The starting design is a 66-residue minibinder with two helices, modelled against a MarR family transcriptional regulator from Bacteroidota.

Target sequence, possibly one domain of the protein: MKKEKTVDFHIKWGWHAISRMYNAYAARFGITMAIGYVLLNIDLDEGTPATKIGPLLGMEPRSLVRMLKSLEERGLIRREVDGQDKRFVRIYLTDEGKAKREMAREGVIQFNNMIREKIPLDKLVVFFDVIKDINRLVEEENAKIKAAEHEELPLD

Starting binder: MKFNISNKYSELEKVEIAFFLMLYMGQKIQEALERGDPGADEKARELLKVLNDAIDKYKEILLKKQ

The two are predicted to dock like this:
């Protein structure tokens, strides 16, 4: 099978294409896909403790600090020191941050609307079934690899 | 693993937003795996469980709309 006909090639290329589309959409509003992702993870009403944002986003502390500083400079977030413990800082969306968050959500929904409208339902269901099967087969293979690592230990 | 998704959206739209959030999370977990971060493998397995449940829910919603 040629390289461009394998499952992993098409999954990776499909992601790059979708990522380019999302970033092009977000740029119309002065943000990126990554910024949209951050805004979508901040609690709309209560904000989010700064200590929880890194784990939620899977970001290293230094990258998180740079991202939050950028968002604050853009006027999308604000910080408040917790009234009960000054070591805790909560991150809130500003009104502009809330507007950009909703634009990010609308972009995700619009893309998925287009997919559901343009692709027959029976094909989409098969695609999801195939993806689940691929994920299961990969996890089974990972388990075999992990078991083989343990078998490399001397037995006697 | 929890995502902050507003209740004003339909159940279909909530799952679509959750897929987007999982997409970015998956990218960050992959980067953590490449660095060898402790616990990254467990986070990857947890995300896969959440993804599979979301896929099942999405299919059910789509099939009911016929």
């Amino acid at each position: 099978m040629k390289k461009e006909k394998t499952v992993d090639f098409h999954i990776k290329w499909g992601w790059h294409a979708i990522s380019r589309m999302y970033n092009a959409y977000a740029a119309r509003f002065g943000i990126t896909m990554a910024i949209g992702y951050v805004l979508l993870n901040i609690d709309l009403d209560e904000g989010t403790p700064a200590t929880k944002i890194g784990p939620l986003l899977g970001m290293e502390p230094r990258s998180l600090v740079r991202m939050l500083k950028s968002l604050e400079e853009r006027g999308l977030i604000r910080r408040e020191v917790d009234g009960q413990d000054k070591r805790f800082v909560r991150i809130y969306l500003t009104d502009e941050g809330k507007a950009k968050r909703e634009m990010a959500r609308e972009g995700v929904i619009q893309f998925n609307n287009m997919i559901r409208e343009k692709i027959p339902l029976d094909k989409l269901v098969v695609f999801f079934d195939v993806i689940k099967d691929i994920n299961r087969l990969v996890e089974e293979e990972n388990a075999k690899i992990k078991a083989a690592e343990h078998e490399e230990l001397p037995l006697d | 693993m929890k995502f902050n998704i507003s209740n004003k959206y339909s159940e279909l739209e909530k799952v679509e937003i959750a897929f987007f959030l999982m997409l970015y999370m998956g990218q960050k977990i992959q980067e953590a795996l490449e660095r060898g971060d402790p616990g990254a493998d467990e986070k990857a397995r947890e995300l896969l469980k959440v993804l599979n449940d979301a896929i099942d829910k999405y299919k059910e919603i789509l099939l009911k709309k016929q």

Every structure and every change in binding described here is computed, and none has been measured.

On binder helix 1, F20 sits among target Y22, M33, Y37, L40 and V108, while E16 forms a salt bridge with target R116. Helix 2 lays I55, Y58 and K59 against target F128, and L62 against target R116 and L121. Two more salt bridges join binder D56 to target K132 and binder K59 to target D129. The binder's N-terminal loop reaches target N41 and R101. Each candidate is made from the current lead, the best design so far, and compared with it.

## Candidate 1: N4Y

N4Y, in the N-terminal loop, leaves predicted affinity about the same. Asparagine makes hydrogen bonds to target N41 and R101, whereas tyrosine rests against target L56. The new packing may offset the lost polar contacts. The starting design remains the current lead.

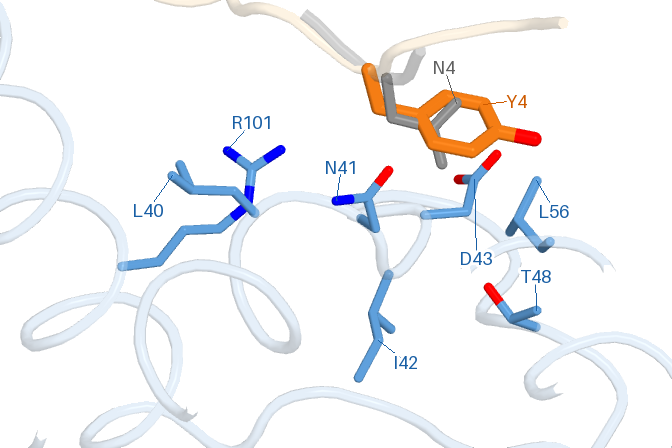
N4Y near target N41, L56 and R101, with the old side chain gray, the new one orange and target residues blue. The close-ups each come from a single predicted structure, whose polar contacts are dashed; only those that persist from model to model count as bonds in the text.

## Candidate 2: L23I

The calculation is indifferent to L23I, which is not kept. Leucine on helix 1 touches target W15, and isoleucine holds that contact while adding target M33. The two are alike in size and hydrophobicity, which may be why the extra contact matters so little.

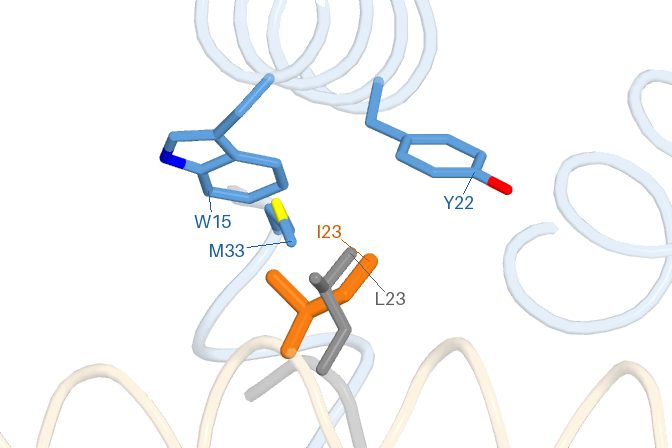
L23I beside target W15, Y22 and M33.

## Candidate 3: S6Q/L62E

S6Q/L62E is predicted to weaken binding and is dropped. Loop position 6 only grazes the target with either residue. On helix 2, glutamate still lies against target R116 and L121, but puts a charge where leucine offered a nonpolar surface. That is a plausible cost, although neither change is tested alone.

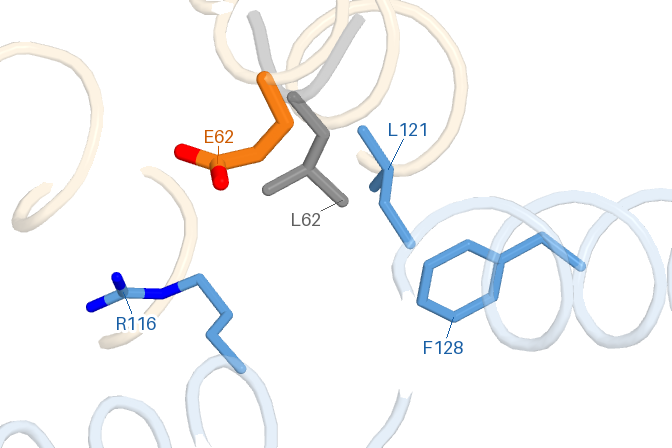
L62E with target R116, L121 and F128.

## Candidate 4: N52F

With N52F, predicted affinity holds steady, so the current lead stays. Asparagine on helix 2 touches target K132, and the larger ring also reaches target N135 and R136. These polar neighbors probably offer little reward for a hydrophobic group.

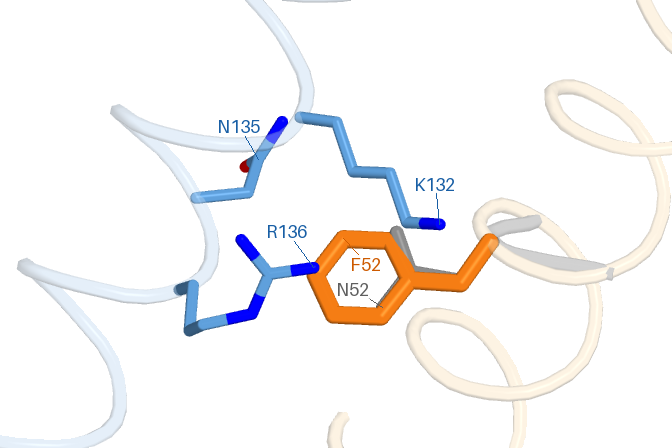
N52F alongside target K132, N135 and R136.

## Candidate 5: L23G

L23G is favored by the calculation and becomes the current lead. Removing the side chain nearly ends this position's contact with target W15, but binder Q27 gains a hydrogen bond to that tryptophan, and binder Y24 now meets target M33. Glycine usually destabilizes a helix, so the benefit may come from letting these neighbors settle against the target.

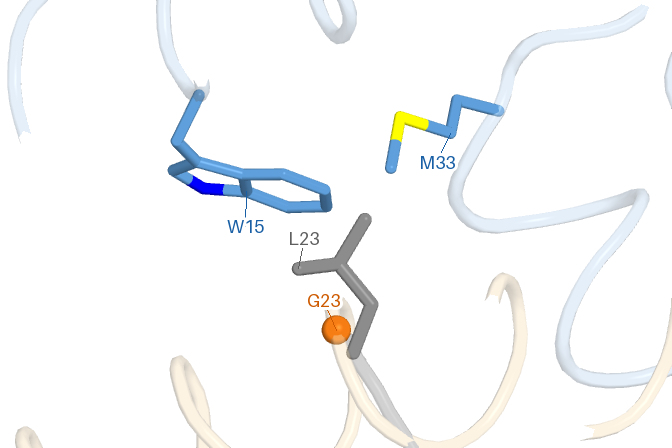
L23G next to target W15 and M33.

## Candidate 6: D37E

D37E makes no appreciable difference to predicted binding and is set aside. This aspartate, in the loop between the binder's helices, has no lasting target contact. The longer glutamate just brushes target E60, whose like charge offers no attraction.

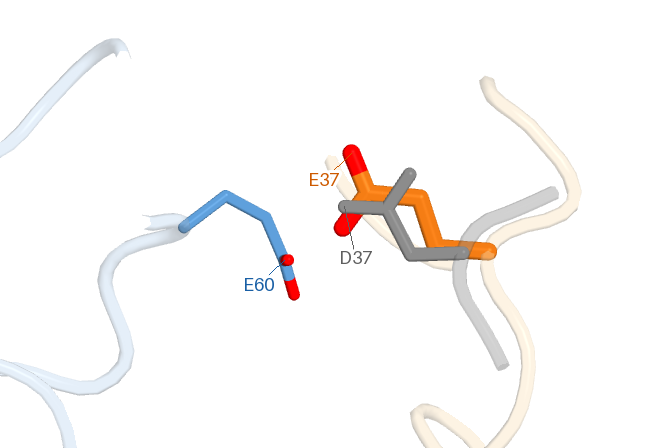
D37E near target E60.

## Candidate 7: V50M

V50M is expected to bind about as well as the current lead, which stays. Neither side chain at this helix 2 position steadily touches the target. Contacts shift elsewhere, with binder K8 gaining a salt bridge to target D45 and binder L21 moving from target L40 to N41, but no net benefit follows.

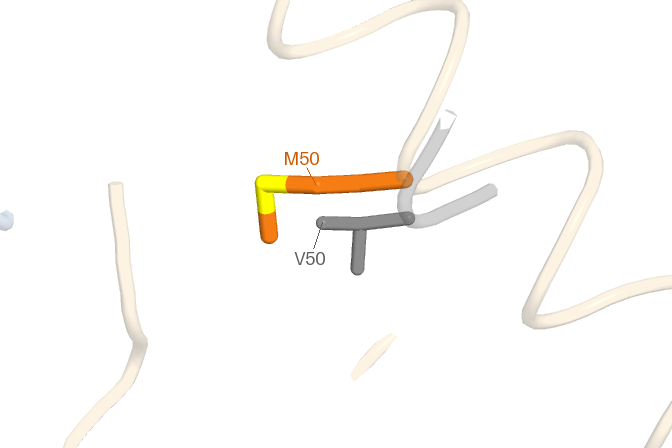
V50M, with no target residue close enough to be drawn.

## Candidate 8: R45A

Predicted affinity is essentially unchanged by R45A. Arginine on helix 2 lies near the positive charge of target K146, and alanine removes that encounter without making a contact of its own. Any repulsion is probably mild, as flexible charged side chains can turn toward water. The change is not carried forward.

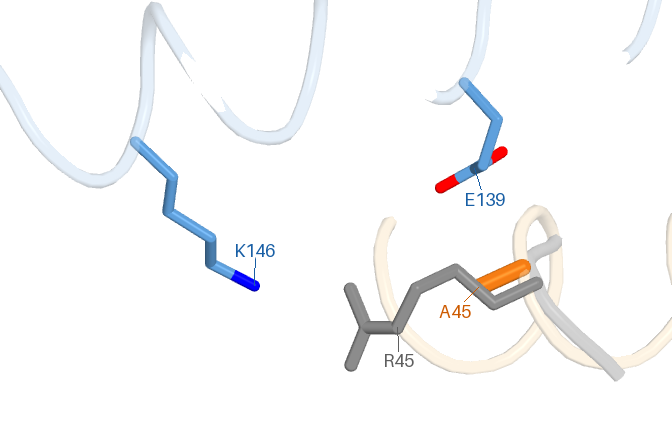
R45A with target E139 and K146.

## Candidate 9: L51M

L51M is neither favored nor disfavored, and leucine stays. Both residues at this helix 2 position only skim target N135, so exchanging one nonpolar chain for another does little at the interface.

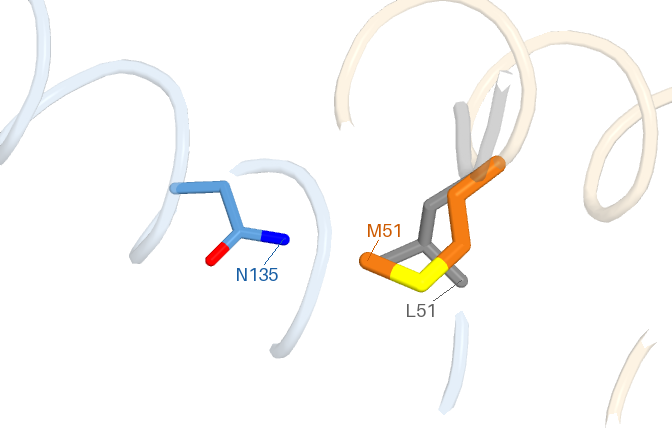
L51M beside target N135.

## Candidate 10: L12Q

L12Q comes out level with the current lead in predicted affinity and is not adopted. Glutamine, early in helix 1, lies against target R116 just as leucine does. This contact apparently does not require a fully hydrophobic side chain.

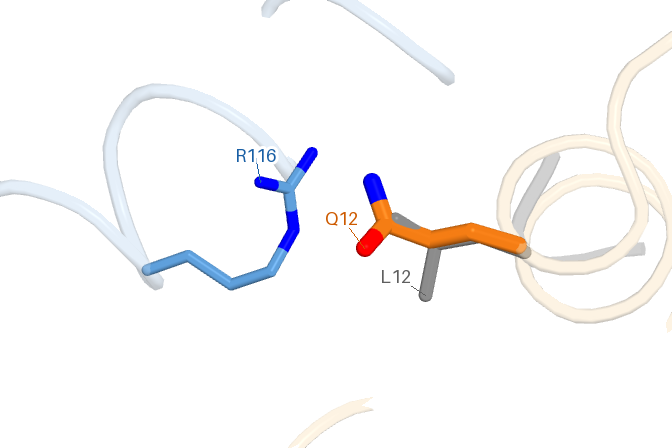
L12Q against target R116.

## Candidate 11: L12N/I55D

L12N/I55D is strongly disfavored by the calculation and is discarded. The candidate cannot be placed reliably on the target, so its contacts are unknown. In the current lead, L12 touches target R116, and I55 lies against target F128 and K132.

Burying a short, charged aspartate beside an aromatic ring would be costly, and position 12 has already tolerated a polar residue, so I55D is the likelier cause. However, asparagine and aspartate are both poor helix formers, and either change could contribute.

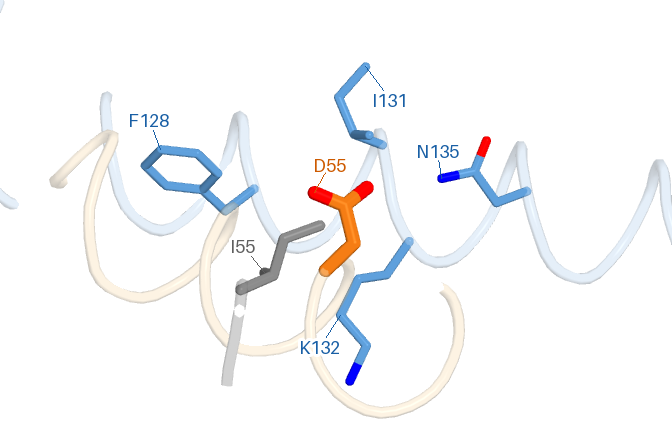
I55D, laid onto the earlier design's pose, near target F128, I131, K132 and N135.

## Candidate 12: E13D/L63I

E13D/L63I leaves predicted binding much as it was, and the current lead stands. On helix 1, aspartate keeps glutamate's contact with target I109 and adds a salt bridge to target R105. On helix 2, position 63 gives up target V125 for a glancing contact with target L121. A gain and a loss may cancel, or both may be minor.

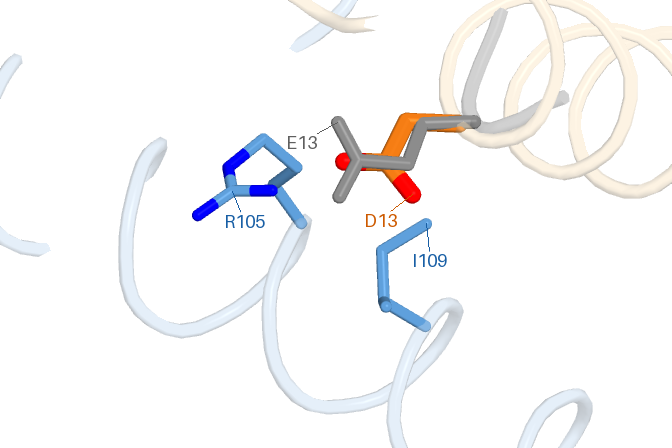
E13D with target R105 and I109.

## Candidate 13: E16L/F20M

Predicted affinity decreases sharply with E16L/F20M, and the pair is rejected. Leucine at 16 touches target I109 and N112 but cannot replace the salt bridge to target R116. Methionine at 20 retains target Y37 and V108 while losing target Y22, M33 and L40, suggesting that a flexible chain fills this pocket less well than a broad ring. The two losses on helix 1 come together, so their shares are unknown.

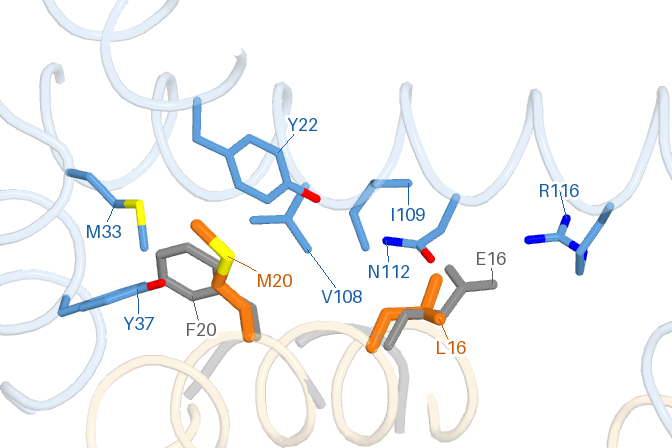
E16L/F20M among target Y22, M33, Y37, V108, N112 and R116.

## Candidate 14: N4Y/G23F

N4Y/G23F is predicted to strengthen binding, and both changes enter the current lead. Where glycine hardly reaches target W15, phenylalanine fits against target W15, I18, S19 and M33. Binder Q27 loses its hydrogen bond to the tryptophan but stays in contact. In the loop, tyrosine trades a hydrogen bond to the backbone of target N41 for packing against target N41, I42 and D43.

N4Y alone was neutral in the starting design, which points toward F23, though the tyrosine sits differently here and may contribute. Size alone cannot explain position 23, since glycine also improves on leucine. Perhaps leucine and isoleucine hinder their neighbors without covering this largely nonpolar patch as a flat ring can.

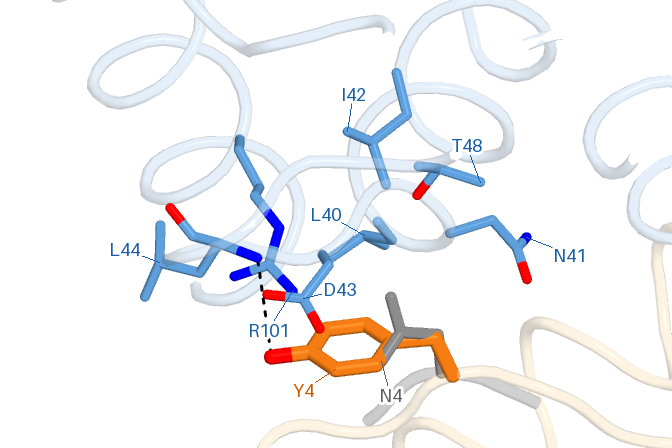
N4Y near target N41, I42 and D43.

## Candidate 15: K59I/L62S

The K59I/L62S candidate is expected to be a weaker binder and is not kept. Isoleucine touches target V125 but loses lysine's salt bridge to target D129 and its contact with target F128. The small serine at 62 keeps target L121 and loses target R116. Either change could loosen this end of helix 2.

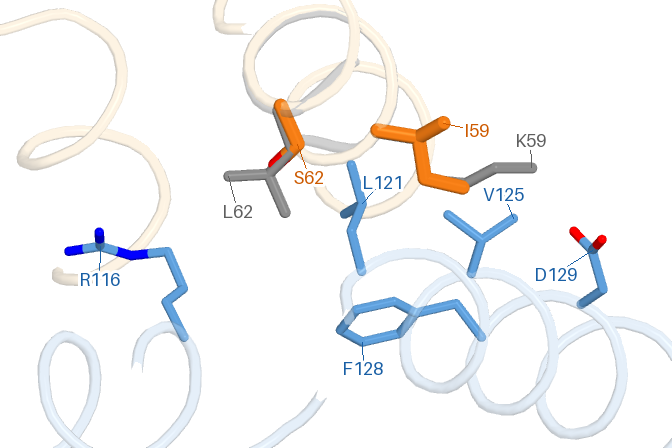
K59I/L62S with target R116, L121, V125, F128 and D129.

## Candidate 16: F23H/R35V

For F23H/R35V, the calculation shows no clear preference, so the current lead is retained. Histidine preserves the ring's packing against target W15, I18 and M33, with hydrogen bonds to target S19 and, through the backbone, W15. Valine, late in helix 1, loses arginine's salt bridge to target E60. A polar ring seems acceptable at 23, although its effect could be offsetting that of R35V.

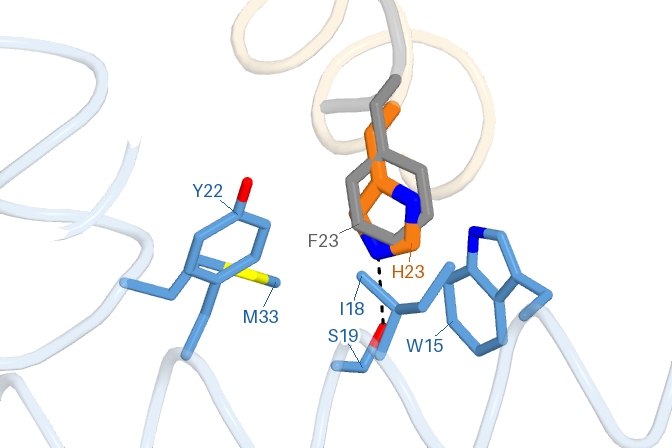
F23H among target W15, I18, S19 and M33.

## Candidate 17: K59S/L63R

K59S/L63R lowers predicted affinity and is dropped. Serine makes no salt bridge to target D129 and scarcely reaches target F128, while arginine at 63 loses leucine's contact with target L121. Both candidates that replace K59 are disfavored, suggesting that its length and charge matter, but each carries a second change.

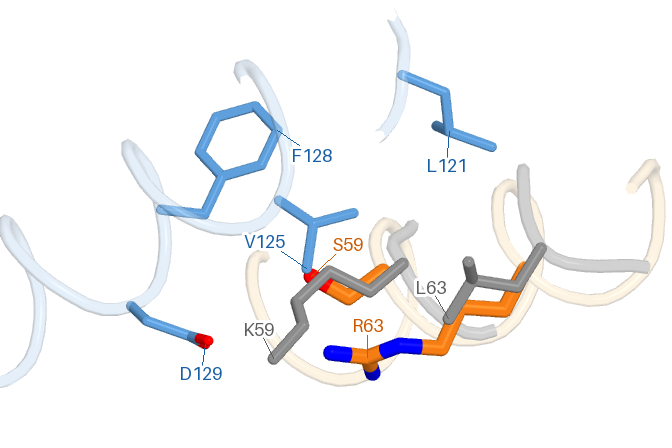
K59S/L63R near target L121, V125, F128 and D129.

## Candidate 18: L21Q/M25I

L21Q/M25I has little effect on predicted binding and is not adopted. Glutamine keeps leucine's contact with target Y37 and adds a hydrogen bond to target N41. A turn further along helix 1, methionine spans target L56, L57 and G58, whereas the shorter isoleucine reaches only the last. The new bond may compensate for the reduced packing.

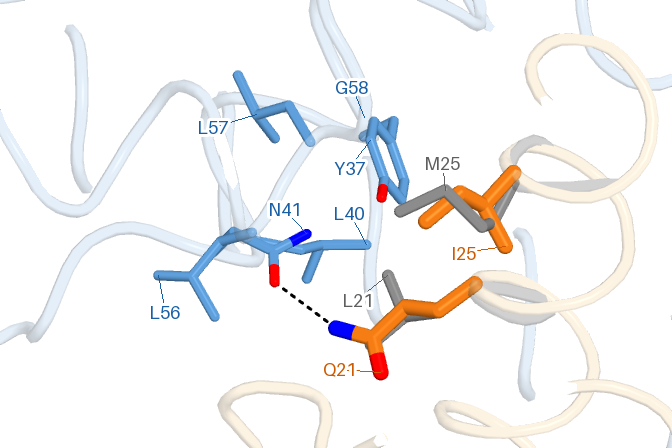
L21Q/M25I with target Y37, N41, L56, L57 and G58.

## The final design

The best design is candidate 14, which differs from the start by N4Y/L23F, with position 23 having passed through glycine. It is expected to be a much stronger binder than the starting design, and its interface is predicted with confidence.

Final binder: MKFYISNKYSELEKVEIAFFLMFYMGQKIQEALERGDPGADEKARELLKVLNDAIDKYKEILLKKQ

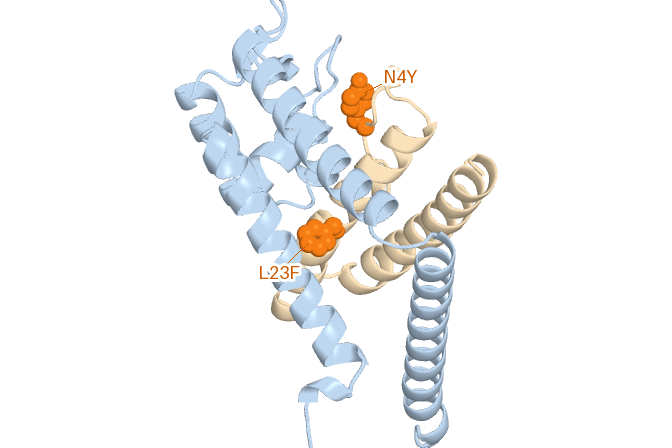
The final complex, with the target pale blue, the binder pale orange and the changed side chains Y4 and F23 as orange spheres.

On helix 1, the predictions favor aromatic rings against the target's nonpolar surface: F20 in the pocket around target Y22, Y37 and V108, and F23 beside target W15, I18 and M33, where histidine may also serve. An acidic E16 pairs with target R116. Y4 packs near target N41, although it is favored only together with F23.

On helix 2, they favor hydrophobic I55 and L62 against target F128 and L121, respectively, and a long, positive K59 that reaches both target F128 and D129. Support for these positions, as for 16 and 20, comes from paired changes, so their individual roles are inferred.

The predictions argue against placing acidic or small polar residues at 55 and 62, replacing the ring at 20, or giving up the salt bridges at 16 and 59. The changes tried at peripheral positions 37, 45, 50, 51 and 52 make little difference. What the calculation favors for this target is well-fitted nonpolar packing on both helices, with complementary charges alongside.